The target is a ubiquitin-like domain-containing protein from Gemmatimonadota: MTAPTMPVRVMVSDAWDEVRFDVPPTTTLAEVKWRALAVTRVSGDPGGFVVKFRGAELADEALTLADAGVVPNGALIVLARRRRPVR

The starting binder is an antibody Fv: VH: EVQLVQSGAEVKKPGSSVKVSCKASGGTFRKYYYSWVRQAPGQGLEWMGAILAFGGTTNYAQKFQGRVTITADESTSTAYMELSSLRSEDTAVYYCAREFSYQGALDYWGQGTLVTVSS VL: NFMLTQPHSVSESPGKTVTISCTRSSGSITKFDVQWYQQRPGSAPTTVIYEDNKRPSGVPDRFSGSIDSSSNSASLTISGLKTEDEADYYCQSLDYILFHIVFGGGTKLTVL

Folding the sequences together gives this model.
Amino acid sequence: MTAPTMPVRVMVSDAWDEVRFDVPPTTTLAEVKWRALAVTRVSGDPGGFVVKFRGAELADEALTLADAGVVPNGALIVLARRRRPVR
Amino acid sequence: EVQLVQSGAEVKKPGSSVKVSCKASGGTFRKYYYSWVRQAPGQGLEWMGAILAFGGTTNYAQKFQGRVTITADESTSTAYMELSSLRSEDTAVYYCAREFSYQGALDYWGQGTLVTVSS
Amino acid sequence: NFMLTQPHSVSESPGKTVTISCTRSSGSITKFDVQWYQQRPGSAPTTVIYEDNKRPSGVPDRFSGSIDSSSNSASLTISGLKTEDEADYYCQSLDYILFHIVFGGGTKLTVL
């Protein structure tokens, strides 16, 4: 039995490329990030990339797509971590 | 200066299970996949599966699906591989290794754990 | 899924150059990174090439990797062979549909 899937779009900024996945809503942000970076052949340390949705970083990458509020055909951005101002 | 230190050699009877540990030090455990790779005497490397330590996502080679369970404990920075229903052909050295790239490149390997399955 | 095929063994004299091939059975070799691992007897493998042609720190520059799209293969080239290079060598790539790691069958290098 296959779980239902939903389309998700991932822009990988370092590759200037968008990839599309059909994955279960139970898929984690971390897994989607890894797959997007693998498919686009981006080099870099695994800890060096973040996931953004609707302009905000989704820092808890153990969240599922569903729990993070990503809807079908939702657009994620994966990009290299940059130095951030301290609050 | 990441190090992966595995548990010691084991001798097991057919039909039993073995659980091998792999303790990581000197790095950020939670951000990486950890693969398990075995090597039977005189044979090549065989990938068994992997776990992303953060969140516990697993991926298993089809050959081992249903017999292998890979887990991780972030509090101890330790990955585990359990293989059940052991047979004599499961006699091998079992390695853990860290995936440092998104394309599955491995950079640090444990020292290996010999598991001998004999009747 | 796919297989990576390597010659079973190769041999060459010290000071010479050897090339070990790794042929991918399906899908283009150029779309996936190829890694190479060295395994000396009794030891865990170590990485000698990653991302087709990059060397980790500490790996001598006489080790090089290359890709040949026309034969759908990768190659590990070791120049200036030393007796310490006698080892088993494995190529490796990823199945990004399944995200499974796939190893080649391995090549025993003998330095005579």

The site centres on a helix carrying W34, L37, A38 and V39. It continues through the loop from R41 to G47 and takes in F49, E61 and A62.

Binder residues are marked VH or VL, and unmarked residues belong to the target. Numbering runs sequentially along each chain. All structures and outcomes here are computed predictions, untested by experiment. Each design modifies the incumbent, the best design so far.

## Design 1

Problem: VL D52 forms a salt bridge with R41, and VL F99 lies against R35, A38 and V39. What does VL D52Y+F99Q do?

Solution: Predicted affinity decreases, and the starting design stays. The variant cannot be placed reliably. Removing the charge, the aromatic contact or both could be responsible.

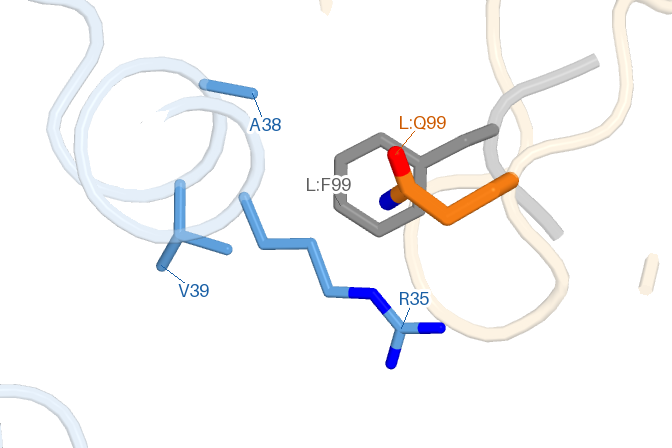
VL F99Q beside R35, A38 and V39, with the old side chain gray, the new one orange and target residues blue. These views use one predicted model apiece and draw its polar contacts as dashes; some don't hold up in repeat predictions, and the text doesn't count them.

## Design 2

Problem: VH Y102 nestles among W34, L37, A38, P46 and F49, hydrogen-bonding to the P46 backbone, while VL D52 pairs with R41. How does VH Y102K + VL D52N fare?

Solution: It is predicted to impair binding severely and is dropped. No dependable complex emerges. Lysine in a nonpolar pocket and a lost salt bridge are both plausible costs.

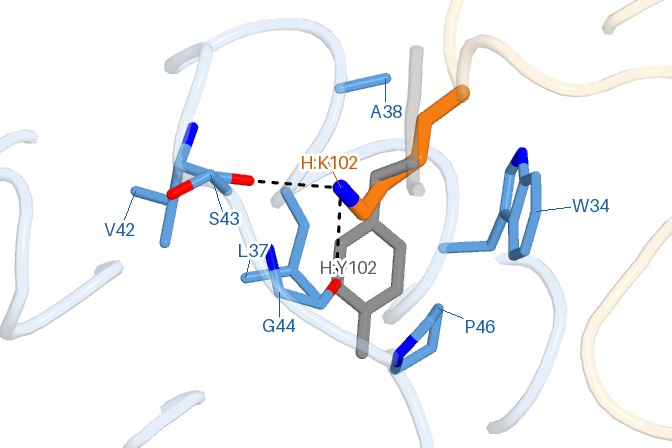
VH Y102K with W34, L37, A38 and P46.

## Design 3

Problem: VL K31 only grazes R41. Does VL K31R matter?

Solution: Predicted affinity is essentially unchanged, so the incumbent stays. Arginine keeps both the charge and the marginal contact, which probably explains the tie.

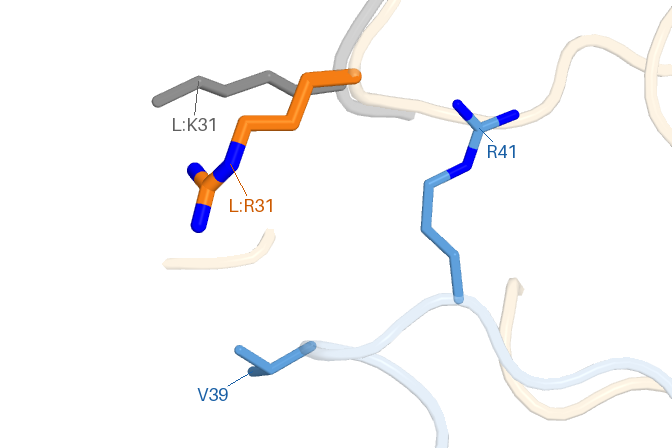
VL K31R near V39 and R41.

## Design 4

Problem: VH E99, in CDR-H3, has little contact with W34 and P46. What follows from VH E99S?

Solution: Predicted affinity decreases sharply, and glutamate is kept. The binding geometry becomes uncertain. Such faint contacts do not explain the loss, so glutamate may instead support the shape of its own loop.

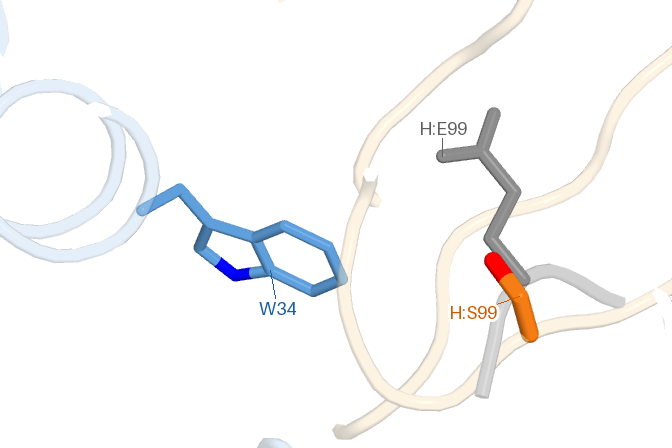
VH E99S near W34, superimposed on the incumbent's pose.

## Design 5

Problem: VH Y33 rests on W34, and VL T30 makes a backbone hydrogen bond with R41. What about VH Y33E + VL T30Q?

Solution: Predicted binding holds level, and neither substitution is kept. VH E33 still meets W34 and adds a hydrogen bond to it. VL Q30 preserves the backbone bond, which presumably depends little on the side chain.

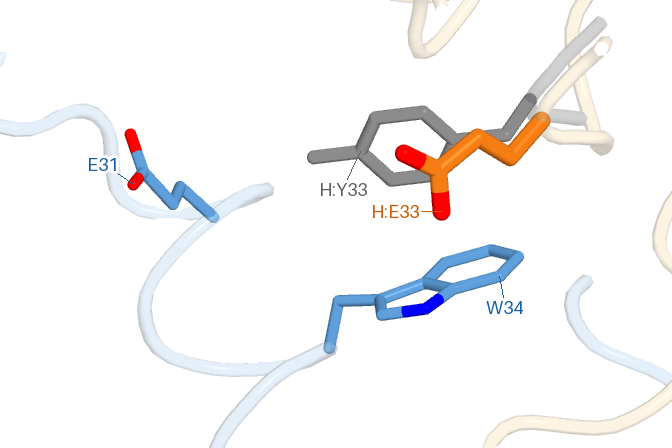
VH Y33E beside E31 and W34.

## Design 6

Problem: VH S101 brushes W34 and P46, as VL F32 does R41. What happens with VH S101R + VL F32Y?

Solution: A large decrease in predicted affinity rules the pair out. There is no trustworthy structure to inspect. Both side chains grow, so crowding is possible, but neither can be singled out.

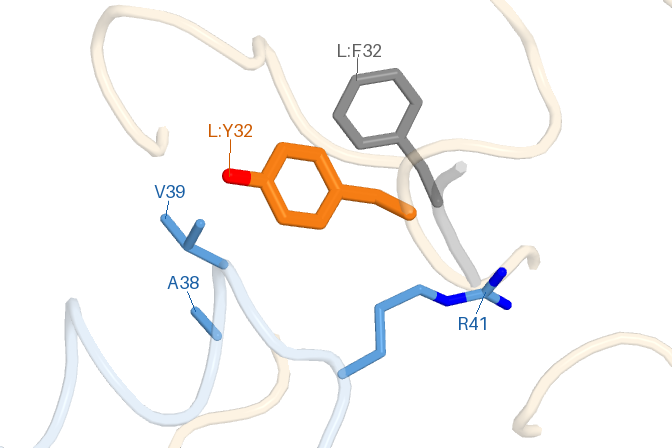
VL F32Y near A38, V39 and R41, overlaid on the incumbent's pose.

## Design 7

Problem: VH F54, in CDR-H2, covers A30, E61 and A62, while VH Y102 fills the pocket between W34 and P46. Where does VH F54I+Y102V land?

Solution: Predicted affinity stays about the same, and the incumbent remains. VH I54 loses A30, and VH V102 loses F49 and the hydrogen bond. Packing of VH Y32 against P46 and VL Y96 against V39 also goes. The substitutions could each be neutral, or could cancel.

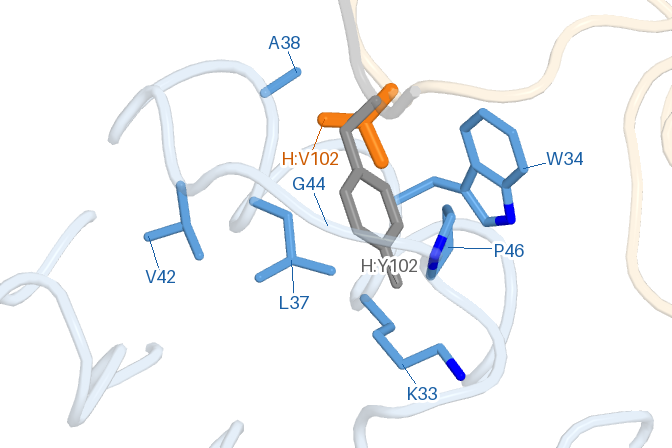
VH Y102V among W34, L37, A38 and P46.

## Design 8

Problem: VH T57 leans on E31, and VH S101 skims W34 and P46. What is the effect of VH T57G+S101G?

Solution: The pair is predicted to impair binding greatly and is discarded. Its placement on the target is unclear. Two glycines remove side-chain contacts and may loosen CDR-H2 and CDR-H3.

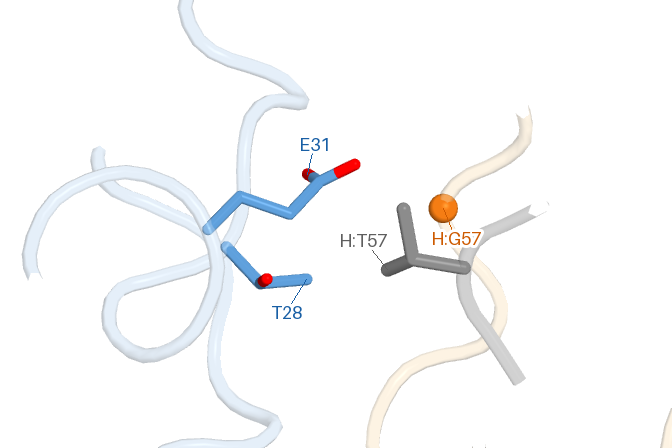
VH T57G near T28 and E31.

## Design 9

Problem: The ring of VH Y102 contacts W34, L37, A38, P46 and F49. How does VH Y102H compare?

Solution: Predicted affinity decreases, so tyrosine stays. No reliable pose is available, but histidine is probably too polar for this pocket. Smaller size alone is a less convincing reason, given the valine in Design 7.

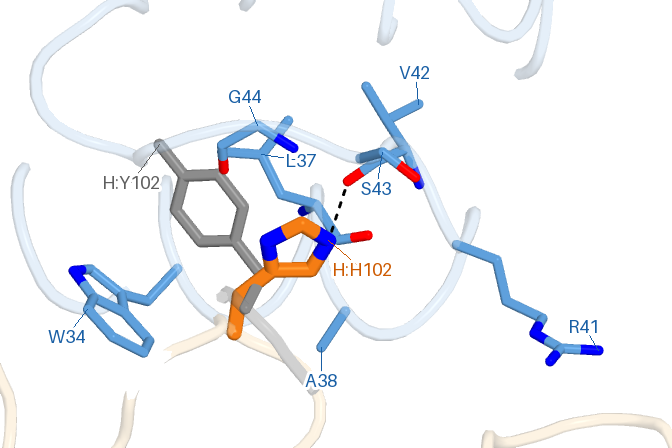
VH Y102H with W34, L37, A38 and the loop from R41 to G44.

## Design 10

Problem: VL K31 and VL F32, in CDR-L1, scarcely reach R41. What does VL K31E+F32Q bring?

Solution: There is no appreciable change in predicted affinity or reason to replace the incumbent. VL E31 forms no salt bridge with R41, VL Q32 only skirts A38, V39 and R41, and VL F99 loses its packing against A38. Both new residues seem too peripheral to contribute much.

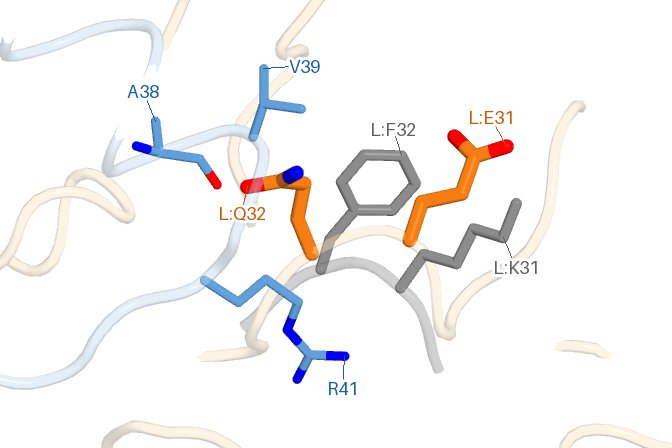
VL K31E+F32Q near A38, V39 and R41.

## Design 11

Problem: The same two residues, VL K31 and VL F32, sit at the fringe of R41. What does VL K31R+F32N do?

Solution: Predicted affinity increases, making this the incumbent. VL R31 hydrogen-bonds to the V39 backbone, while VL N32 remains marginal. Arginine alone made no difference in Design 3, so asparagine may help it reach that backbone.

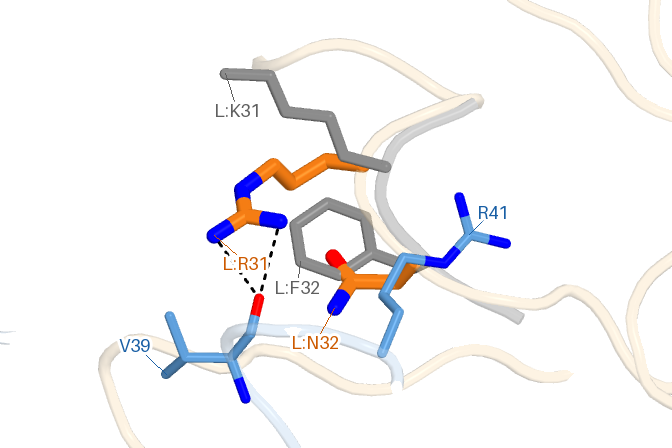
VL K31R+F32N beside V39 and R41.

## Design 12

Problem: VH F54 lies over A30, E61 and A62. How does VH F54I fare alone?

Solution: It is predicted to improve binding greatly and joins the incumbent. Isoleucine retains E61 and A62 but gains no partner, so contacts do not explain the result. An aliphatic side chain may fit this patch better than a ring. VH Y102V perhaps masked the benefit in Design 7, although VL also differed there.

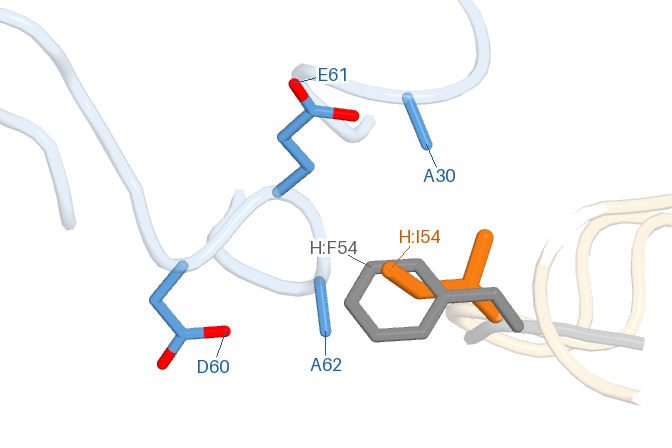
VH F54I with A30, D60, E61 and A62.

## Design 13

Problem: VH E99 hardly touches W34. What comes of shortening it with VH E99D?

Solution: Predicted affinity decreases, and glutamate remains. Aspartate actually sits more fully against W34. Since serine also loses, the loop may need an acidic group at glutamate's full reach.

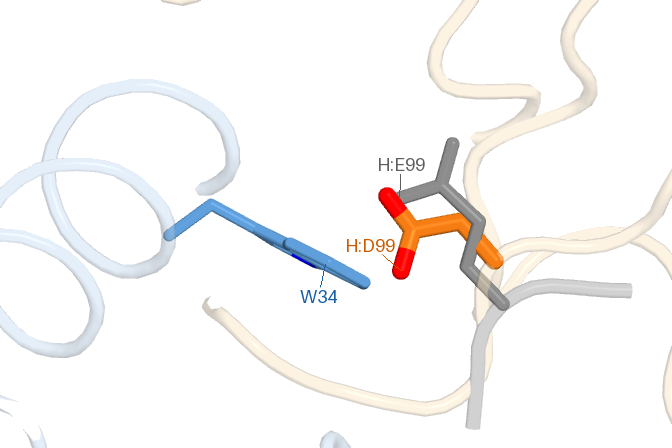
VH E99D beside W34.

## Design 14

Problem: VL Y96, in CDR-L3, now only brushes V39. What about the larger ring of VL Y96W?

Solution: The substitution is predicted to impair binding and is left behind. Tryptophan presses against V39, but VH Q103 loses its packing with R41. The added bulk may shift the neighbouring interface.

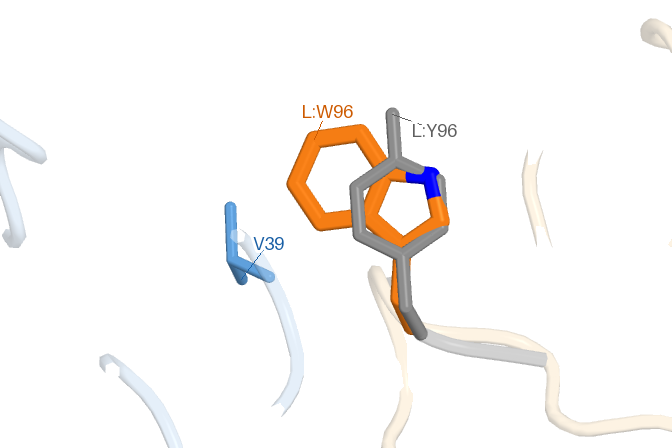
VL Y96W beside V39.

## Design 15

Problem: VH Y102 hydrogen-bonds to the P46 backbone from its pocket. VH Q103 bonds to the A38 backbone and rests against R41. What follows from VH Y102F+Q103E?

Solution: Predicted affinity decreases, leaving the incumbent in place. Phenylalanine keeps the pocket contacts, but both hydrogen bonds vanish. VH E103 gains a salt bridge to R41 while VL D52 loses its own, so the new charge may merely displace an existing partner.

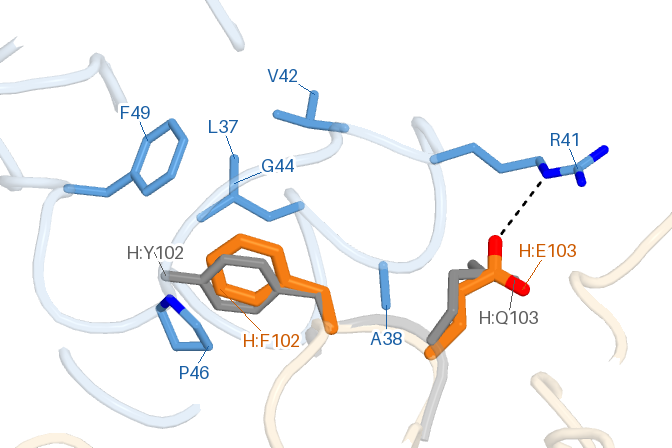
VH Y102F+Q103E with L37, A38, R41, P46 and F49.

## Design 16

Problem: VH Y33 lies against W34, which VH S101 just grazes. Where does VH Y33T+S101T land?

Solution: The pair is predicted to improve binding and is carried forward. VH T33 keeps the W34 contact, VH T101 lightly touches W34 and P46, and VH I54 now reaches A30. The threonines may let VH settle closer to the helix, though their contributions cannot be separated.

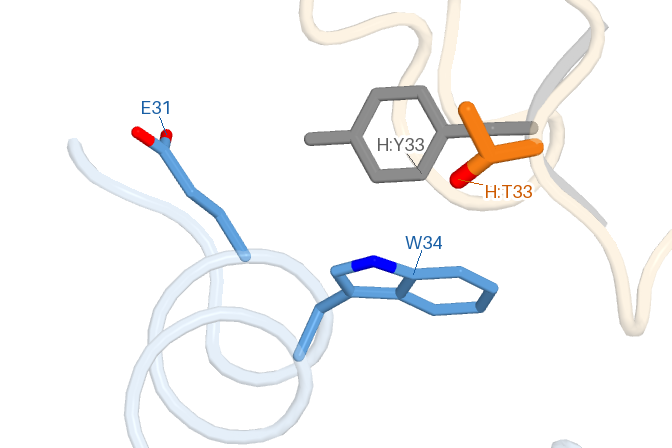
VH Y33T beside E31 and W34.

## Design 17

Problem: VH I54 contacts A30, E61 and A62. Does moving its branch with VH I54L matter?

Solution: Predicted affinity hardly moves, and isoleucine stays. Leucine meets the same residues, suggesting that either aliphatic shape suits the patch.

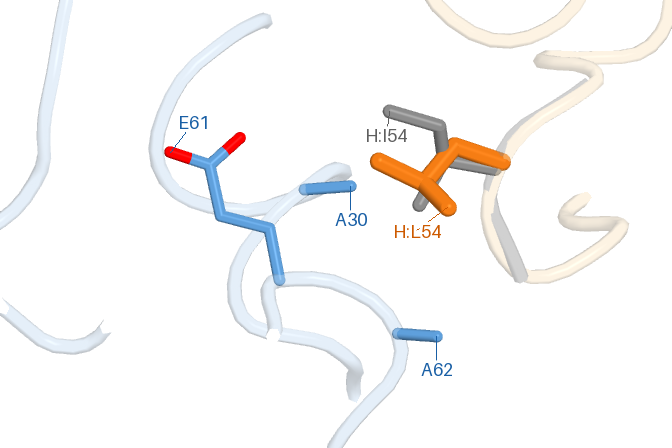
VH I54L with A30, E61 and A62.

## The design and its site

The best design carries VH Y33T+F54I+S101T and VL K31R+F32N. Its interface is modelled with confidence, and its predicted affinity is far above that of the start: VH: EVQLVQSGAEVKKPGSSVKVSCKASGGTFRKYTYSWVRQAPGQGLEWMGAILAIGGTTNYAQKFQGRVTITADESTSTAYMELSSLRSEDTAVYYCAREFTYQGALDYWGQGTLVTVSS VL: NFMLTQPHSVSESPGKTVTISCTRSSGSITRNDVQWYQQRPGSAPTTVIYEDNKRPSGVPDRFSGSIDSSSNSASLTISGLKTEDEADYYCQSLDYILFHIVFGGGTKLTVL

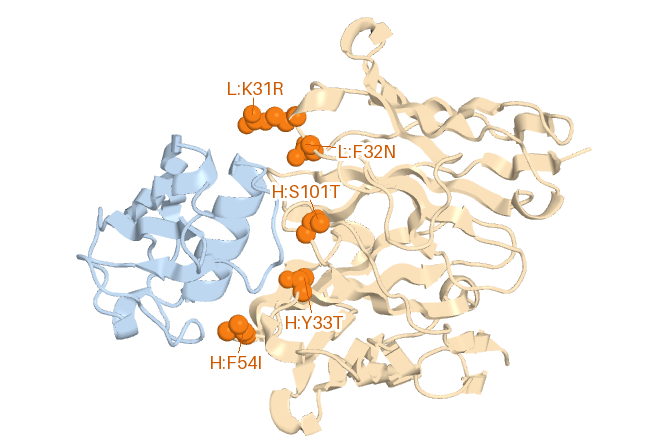
The whole final complex, with the target pale blue, the binder pale orange and side chains that differ from the start as orange spheres.

Along the helix, the predictions favor largely nonpolar side chains of suitable size. VH Y102 fills the pocket between W34 and P46, where histidine fares worse. Its hydrogen bond is absent from the final model, so packing may be its main role. VH L52 and VH T33 contact W34, and VL Y96 and VL F99 cover V39. At VH 54, isoleucine or leucine is preferred to phenylalanine.

Around the target's loop, they favor polar partners. VL D33 and VL D52 supply negative charge to R41, while VH Y32 hydrogen-bonds to D45, VL E51 to S43, and VH Q103 to the nearby A38 backbone. They also favor glutamate at VH 99, and two pairs taken together: VL R31 with VL N32, and VH T33 with VH T101.

The predictions discourage shortening VH E99 or enlarging VL Y96 to tryptophan. With less certainty, because the substitutions came in pairs, they argue against removing the charge of VL D52, adding a competing acid at VH 103, and placing glycine or arginine at VH 101.